Q: The target is a universal stress protein family protein from Paenimyroides: MSAVKKVLIPTDFNVKSLNVLLEFLRRNPNDQFEVILAHGYDMSYSFRDLLFYSEYKILKKIQSEEFRESCKLIENTYQSKITKLKFSILTGSTKRYVKNYVEANNIDCIVCCNDYKMKFKSRDSFNLLPYLKATKVEIINIENTQNVVSELEHSEQLADIFLSSVEQ

The starting minibinder is: NAGMLIAIMIELLRQMAVVIKKMEKKKAEIKKANGKERKKLQKELEELMDTDYGLRNAFLYYRKKFLEEINQ

In silico complex, binder last:
């Protein structure tokens, strides 16, 4: 049984951001992964917010049901390659905070697309990529989503996901 | 025990209030500053932010322990 690599993918929680994951899986057919879909969310916390803190409530606020269903479909479709798919909220916006996060979570590599333009629903959301690039963790850049669209045309279920992302 | 955990949580909130006040003062200084002085102040603000994040994480850790204690 090969070792499972832990990969972190920054996301804005829009369905289109999942193209990066799909292309990464296509390029690595013989590997298994634990996938963390990570989002920066640095709100001004009141003491009440800390007392009643819930990552689940934050995720429900900023993720659409469509995004969550798309993640379930991907996890089911790629169950031989994805050992675990989970979401993570990074609540600090400094280089040290993000460095500490990737070290504490034993992230093996970061998978991103430099050309993808994040679109955020909340003003508290921020782009993790500049902070992730300041860490010592290997970064794999997935360029150009045209290859992912071509692959999706051979998978009718996944093509439906990415065709539905037109509104983004 | 639960009393000790609450005491720790209260102290962490007190420390966060102090740090937040220092951050607000630093932000005001940054608005007035230019060039090299502004960059120095911005670095100091980042250090305060990191202190605050550490205090938040500690608070959430002891909050978790407290909830576990009162729920069994």
């Amino acid at each position: 049984m090969s070792a499972v690599k832990k990969v972190l993918i920054p996301t804005d929680f829009n369905v289109k951001s999942l193209n990066v994951l799909l292309e990464f899986l296509r390029r690595n057919p013989n590997d298994q992964f634990e996938v963390i879909l990570a989002h920066g969310y640095d709100m001004s916390y009141s003491f009440r917010d800390l007392l009643f803190y819930s990552e689940y409530k934050i995720l429900k606020k900023i993720q659409s049901e469509e995004f969550r269903e798309s993640c379930k479909l991907i996890e089911n479709t790629y169950q031989s390659k994805i050992t675990k798919l989970k979401f993570s909220i990074l609540t600090g916006s400094t280089k040290r905070y993000v460095k500490n996060y990737v070290e504490a979570n034993n992230i093996d590599c970061i998978v991103c697309c430099n050309d993808y333009k994040m679109k955020f629903k909340s003003r508290d959301s921020f782009n993790l990529l500049p902070y992730l690039k300041a860490t010592k963790v290997e970064i794999i850049n997935i360029e150009n989503t045209q290859n992912v669209v071509s692959e999706l045309e051979h998978s009718e279920q996944l093509a439906d996901i990415f065709l539905s992302s037109v509104e983004q | 025990n639960a009393g000790m955990l609450i005491a720790i949580m209260i102290e962490l909130l007190r420390q966060m209030a102090v740090v937040i006040k220092k951050m607000e003062k630093k932000k005001a200084e940054i608005k007035k500053a230019n060039g090299k002085e502004r960059k120095k102040l911005q670095k100091e603000l980042e250090e305060l932010m990191d202190t605050d994040y550490g205090l938040r994480n500690a608070f959430l850790y002891y909050r978790k322990k407290f909830l576990e204690e009162i729920n069994q």

A: The structures and the effect of every substitution come from computer predictions, not from measurements.

Q: The first trial makes M49→K in the binder's second helix. What happens?

A: Computed binding goes down. The binder's M49 rests against the target's T94, and lysine keeps that contact. The substitution puts a charge where there was a nonpolar side chain, but the contacts alone do not explain the loss. The starting design remains the running best.

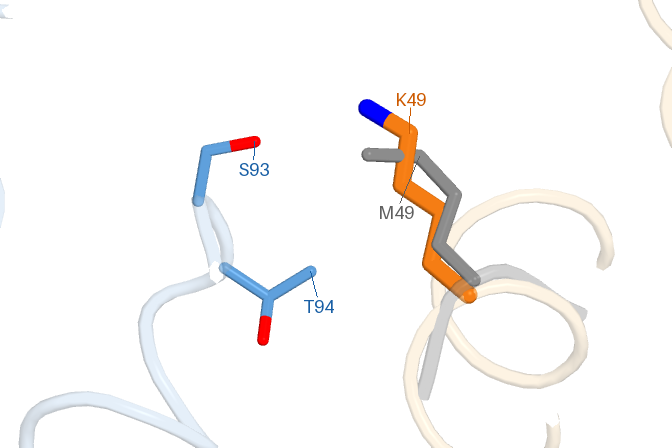
M49→K beside target S93 and T94, with the old side chain in gray, the new one in orange and target residues in blue. In every panel, a dashed line is a polar contact in that particular model; the discussion ignores those that don't recur across predictions.

Q: What about L13→M, in the first helix?

A: It is predicted to be tolerated, with no real gain. Leucine and methionine both lie against the target's F47, whose aromatic ring seems to accept either hydrophobic partner. The running best keeps its leucine.

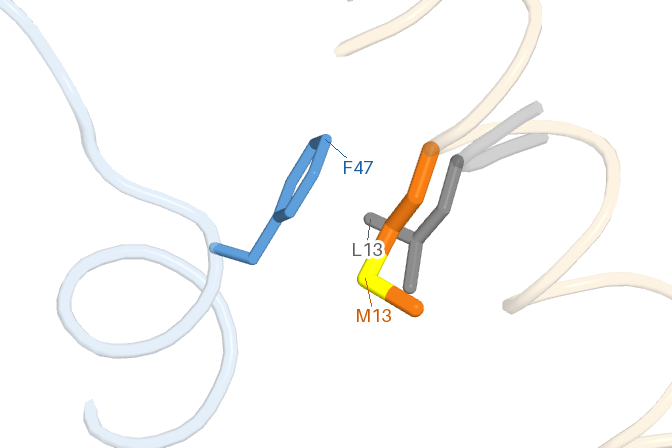
L13→M next to the target's F47.

Q: How does R56→A in the second helix fare?

A: This substitution is expected to reduce affinity. The arginine forms a salt bridge with target D42, hydrogen-bonds to the backbone of T91 and leans on Y45 and L50. Alanine retains only the L50 contact. New contacts appear elsewhere, including binder I20 with target F47 and binder M23 with target Y45, but apparently they cannot replace arginine's reach and polar bonds. R56 stays.

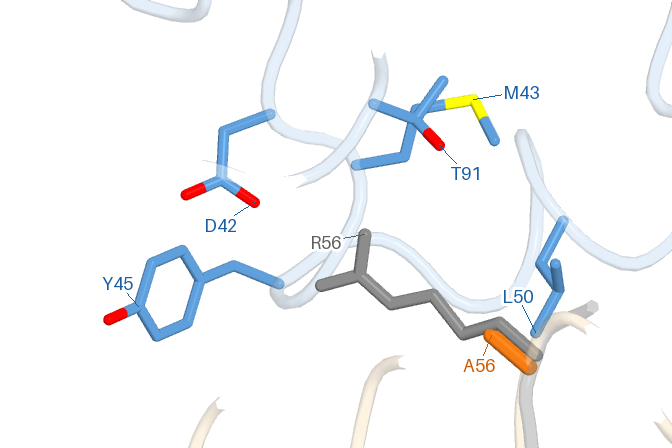
R56→A among target D42, M43, Y45, L50 and T91.

Q: And D50→G, also in the binder's second helix?

A: It is predicted to be severely damaging, and is dropped. The aspartate hydrogen-bonds to target T94 and sits against R96, a suitable neighbor for an acidic group. With glycine, the binder can no longer be placed reliably on the target. Losing the polar contact is a plausible cause, and glycine may also loosen the helix.

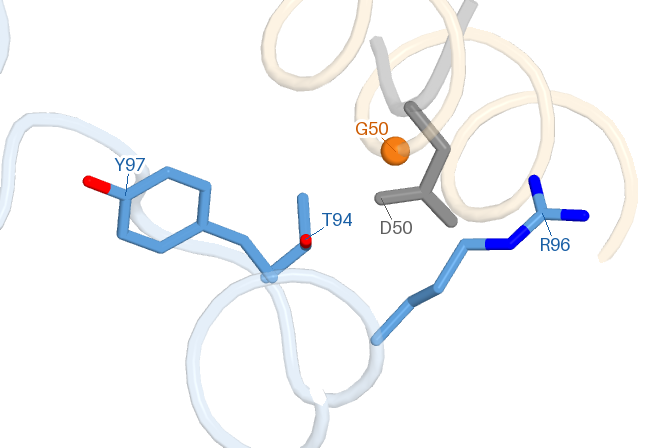
D50→G near target T94, R96 and Y97.

Q: What does L13→D + D50→G do?

A: Computed binding falls steeply, and the binder's placement is again uncertain. Besides removing the hydrogen bond to target T94, this pair puts a charge where leucine met target F47. That looks unfavorable, but D50→G causes a large loss by itself, so the cost of L13→D is unknown. Neither is kept.

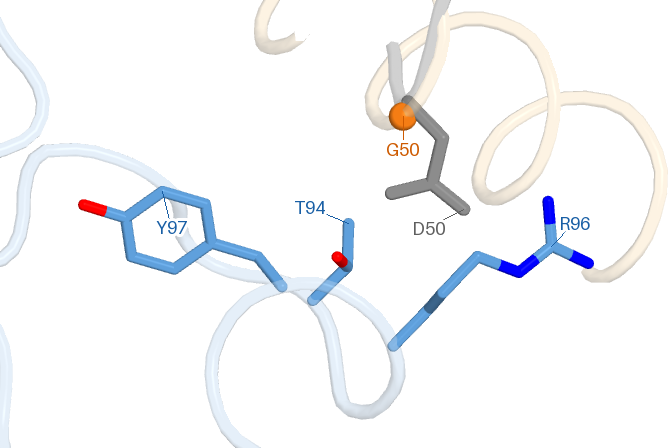
The D50→G substitution of this pair, with target T94, R96 and Y97.

Q: Next is R63→Y, farther along the second helix. What is the result?

A: Affinity is expected to drop. The arginine touches target L51 and Y53 and donates hydrogen bonds to the backbone of both. Tyrosine keeps only the contact with L51, and binder L60 loses touch with target Y53. Although binder D50 gains a salt bridge to target R96, the lost backbone bonds probably matter more. The running best is unchanged.

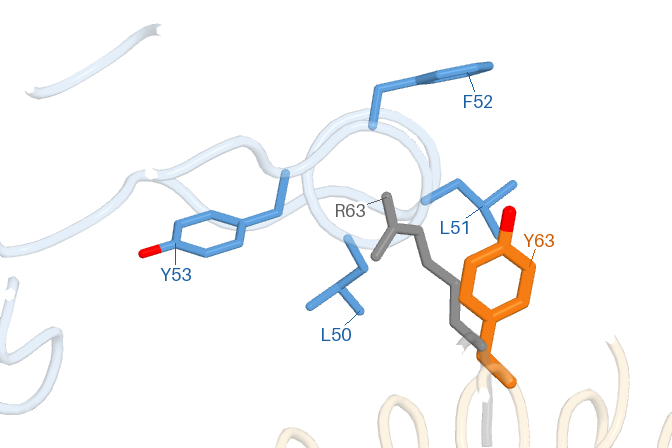
R63→Y alongside target L50, L51, F52 and Y53.

Q: How about A58→K + L60→F, both in the second helix?

A: The pair is predicted to be advantageous and becomes the running best. Binder position 58 has no consistent contact with the target as either residue. At position 60, leucine meets target L50 and Y53, while the larger phenylalanine also reaches M43, plausibly covering this hydrophobic patch more fully. Binder D52 gains a hydrogen bond to target Y45, and binder R56 engages T91 more extensively. The contacts point toward F60, though this trial cannot separate the two substitutions.

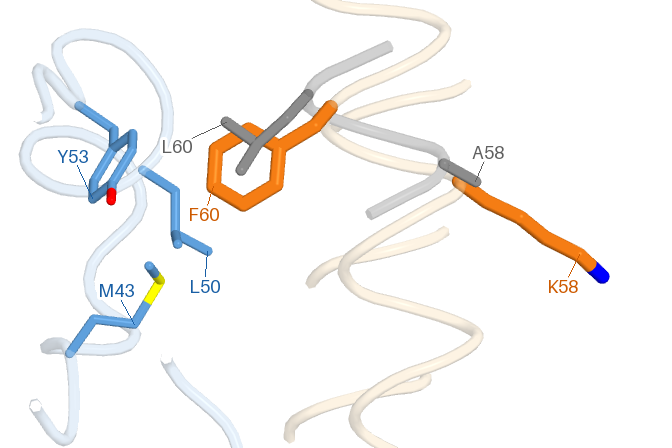
L60→F and A58→K, shown with target M43, L50 and Y53.

Q: With those in place, what does the binder's D52→E do?

A: Computed binding stays about level. Glutamate still touches target Y45 but lacks the aspartate's hydrogen bond, and a few contacts elsewhere fade, including binder F59 with target F47. That hydrogen bond therefore seems to contribute little. The substitution is not adopted.

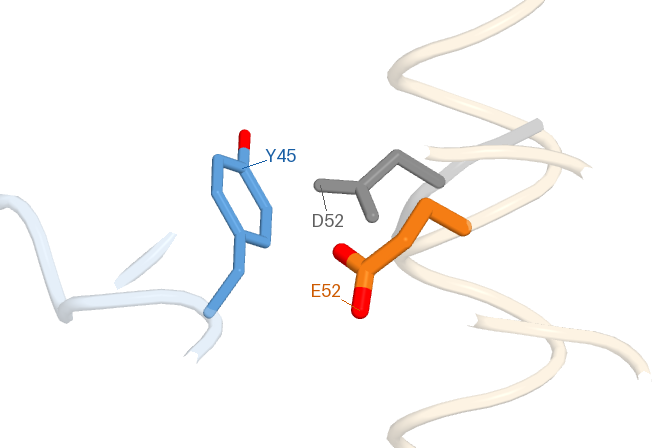
D52→E beside the target's Y45.

Q: What happens with F60→L, leaving K58 in place?

A: The reversal is expected to reduce affinity. Leucine here touches only target Y53, giving up M43 and L50. The hydrogen bonds from binder D52 to target Y45 and from binder R56 to the T91 side chain also disappear. Because only position 60 changes, this supports phenylalanine as the useful part of the earlier pair, and it stays.

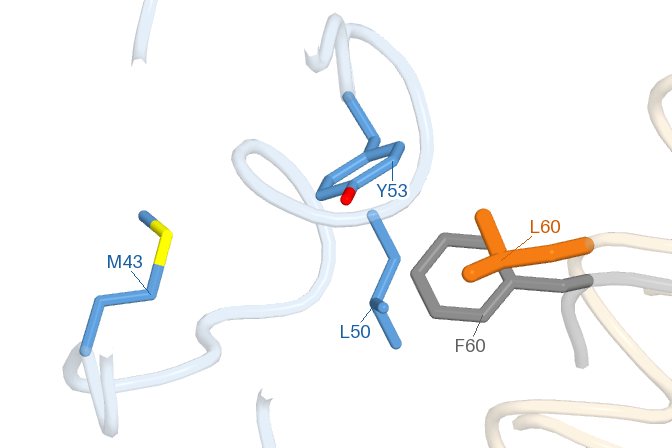
F60→L against target M43, L50 and Y53.

Q: And M16→K + Y53→P, one in each binder helix?

A: Together they are predicted to be highly damaging, leaving no dependable model of the complex. Binder M16 normally touches target L50, while binder Y53 lies across G92, T94 and Y97 and hydrogen-bonds to S93. Lysine brings charge to a hydrophobic contact, and proline both removes the tyrosine's interactions and tends to disrupt helices. Either could be responsible, and both are discarded.

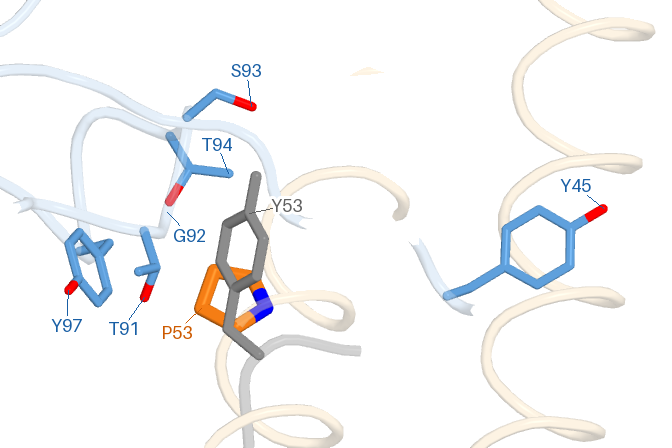
Y53→P from this pair, with target Y45, T91, G92, S93, T94 and Y97.

Q: How does R63→Y behave in the design carrying K58 and F60?

A: Computed binding goes down here too. Tyrosine merely grazes target L51, and the hydrogen bonds to the backbone of target L51 and Y53 are gone. The same result in both designs suggests that this spot needs arginine's flexible reach and hydrogen-bond donors more than an aromatic ring. R63 is retained.

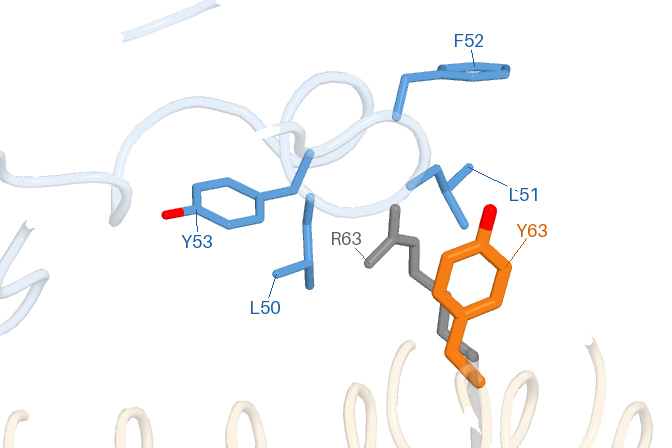
R63→Y near target L50, L51, F52 and Y53.

Q: What comes of D52→Y in the binder?

A: It is expected to enhance affinity, and this design becomes the running best. Tyrosine gives up the hydrogen bond to target Y45 but lies against that residue, probably offering its ring a broader surface than aspartate or glutamate can. The first helix also gains contacts: binder A17 and I20 meet target F47, and binder M23 meets Y45. These may contribute, even as binder F59 loses target F47 and L51, and binder R56 loses M43.

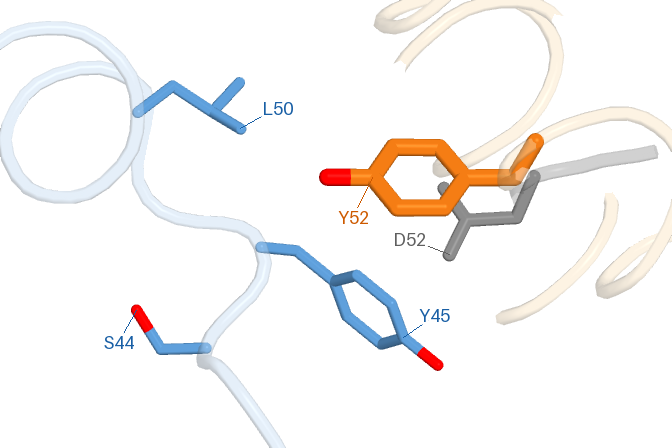
D52→Y with target S44, Y45 and L50.

Q: Building on that, what about L13→M + K21→A in the first helix?

A: The pair is predicted to be neutral and is not carried forward. Methionine again stands in for leucine against target F47, and binder position 21 makes no lasting target contact before or after. Elsewhere, binder F59 regains target L51, while binder R63 loses a hydrogen bond to the backbone of target L50.

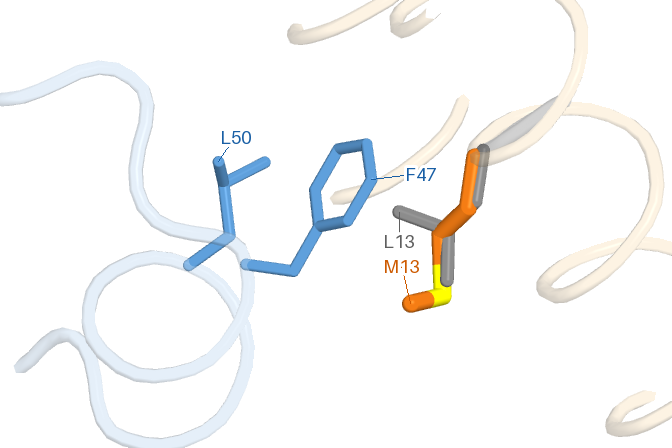
L13→M from this pair, beside target F47 and L50.

Q: What is the effect of L5→N + M49→K?

A: Computed binding hardly moves, so the running best stands. Binder position 5 does not steadily engage the target either way. K49 keeps the contact with target T94 and now adds a hydrogen bond to S93. That bond might offset the cost seen in the first trial, but the surrounding design differs and L5→N comes along too.

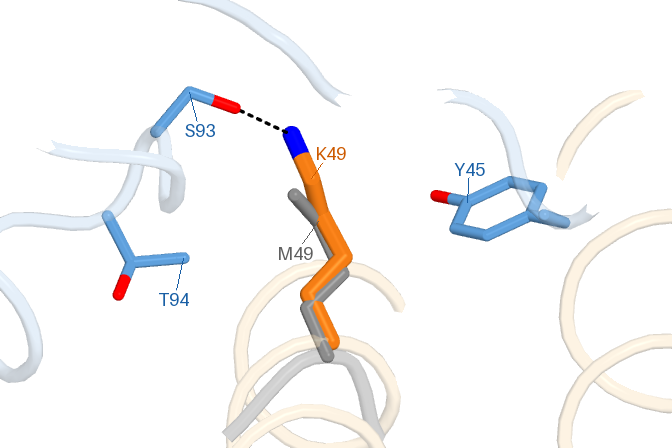
M49→K, as paired with L5→N, near target Y45, S93 and T94.

Q: And K21→A + M49→K?

A: These are predicted to be tolerated, without an advantage, and are not kept. K49 again touches target T94 and hydrogen-bonds to S93, while A21 makes no regular contact. Binder E46 picks up T94, and binder I20 loses target F47. The effect of lysine at position 49 seems to depend on its setting.

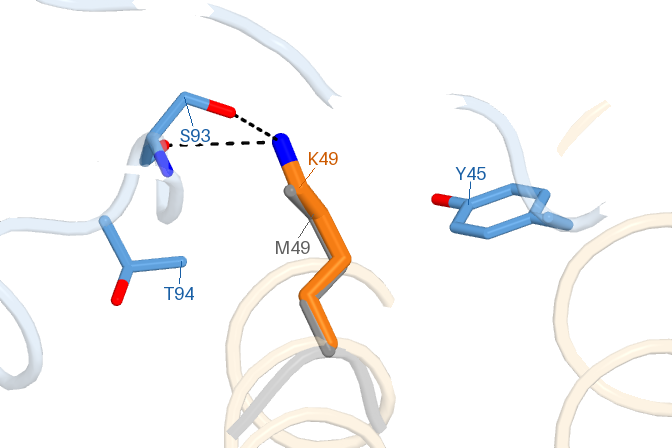
M49→K, as paired with K21→A, near target Y45, S93 and T94.

Q: How does the binder fare with Y53→I + R56→Q?

A: A large loss of affinity is expected. Isoleucine still meets target G92, T94 and Y97 but has no hydroxyl to bond with the S93 backbone. Glutamine keeps target L50 and a hydrogen bond to T91, yet loses the bond to T91's backbone. Binder R63 also loses its bond to the target L50 backbone. The missing backbone bonds may explain the fall, though the blame cannot be divided between the substitutions. Neither is adopted.

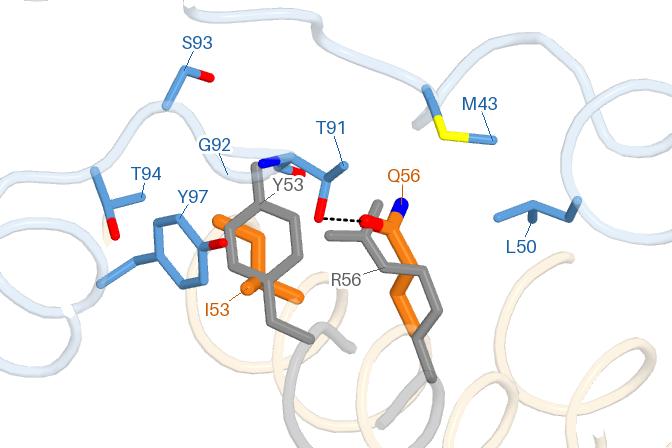
Y53→I and R56→Q with target M43, L50, T91, G92, S93, T94 and Y97.

Q: What about M16→V + R56→L?

A: The combination is predicted to be damaging and is set aside. Binder M16 reaches target F47 and L50, whereas the shorter valine only brushes F47. Leucine at position 56 touches target Y45 and L50 but cannot hydrogen-bond to T91. Binder A17 and I20 also lose target F47, and I20 loses Y45. Both substitutions could contribute.

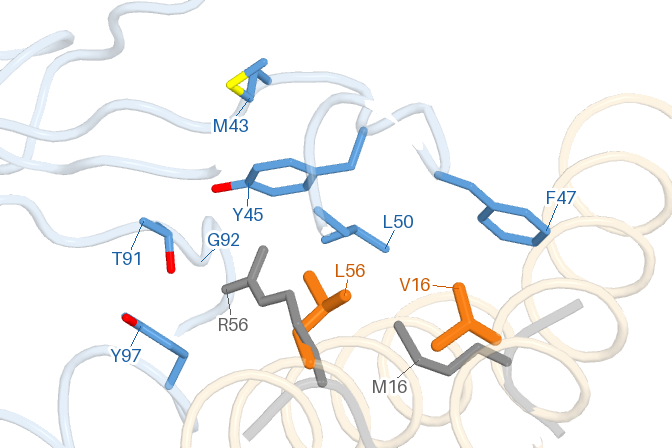
R56→L and M16→V with target M43, Y45, F47, L50, T91, G92 and Y97.

Q: And M49→L + R56→S?

A: Computed binding drops sharply, so the running best is unchanged. Leucine preserves the contact with target T94, but serine appears too short to reach L50 or T91. Binder F60 loses target M43, and binder R63 loses part of its hold around target L50 and L51. Serine is the likelier culprit, given the result with alanine, although it is not tested alone.

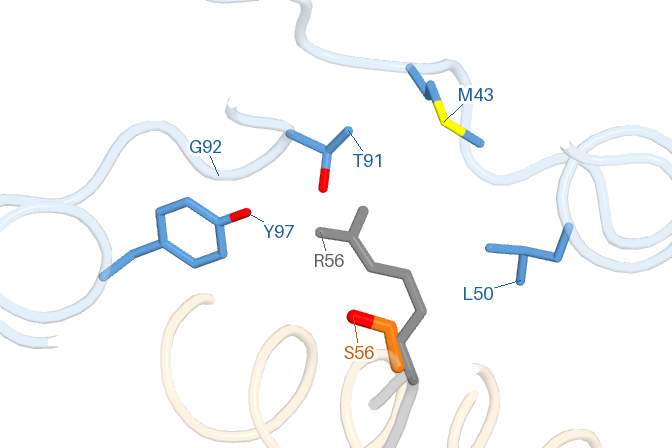
R56→S from this pair, with target M43, L50, T91, G92 and Y97.

Q: Which design is best overall?

A: The one carrying D52→Y + A58→K + L60→F. It is predicted to bind far better than the starting design, with a confidently modelled interface. Its sequence is: NAGMLIAIMIELLRQMAVVIKKMEKKKAEIKKANGKERKKLQKELEELMDTYYGLRNKFFYYRKKFLEEINQ

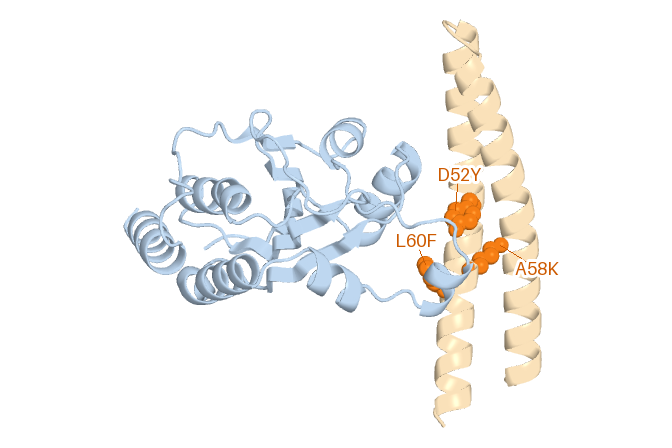
The whole final complex, with the target in pale blue, the binder in pale orange and side chains that differ from the start as orange spheres.

Q: What does this target want from a binder?

A: The predictions favor aromatic side chains on its hydrophobic surface: phenylalanine at binder position 60 against target M43, L50 and Y53, and tyrosine at binder position 52 against target Y45. Nonpolar binder residues 13, 16, 17, 20, 23 and 59 complete the cover over target Y45, F47 and L50, with leucine or methionine serving at 13.

They also favor well-placed polar groups. Binder D50 pairs with target T94 and R96, R56 bonds to target T91, and R63 bonds to the backbone of target L50, L51 and Y53. The binder's own Y53 bonds to the target S93 backbone, though it is only ever changed alongside another residue. Binder position 49 favors methionine, with lysine neutral at best, while 5, 21 and 58 make no steady contact.

The predictions argue against replacing either arginine, going back to leucine at 60, and putting glycine at 50 or, less certainly, proline at 53. Charge at 13 or 16 looks risky, but the evidence comes only from paired substitutions.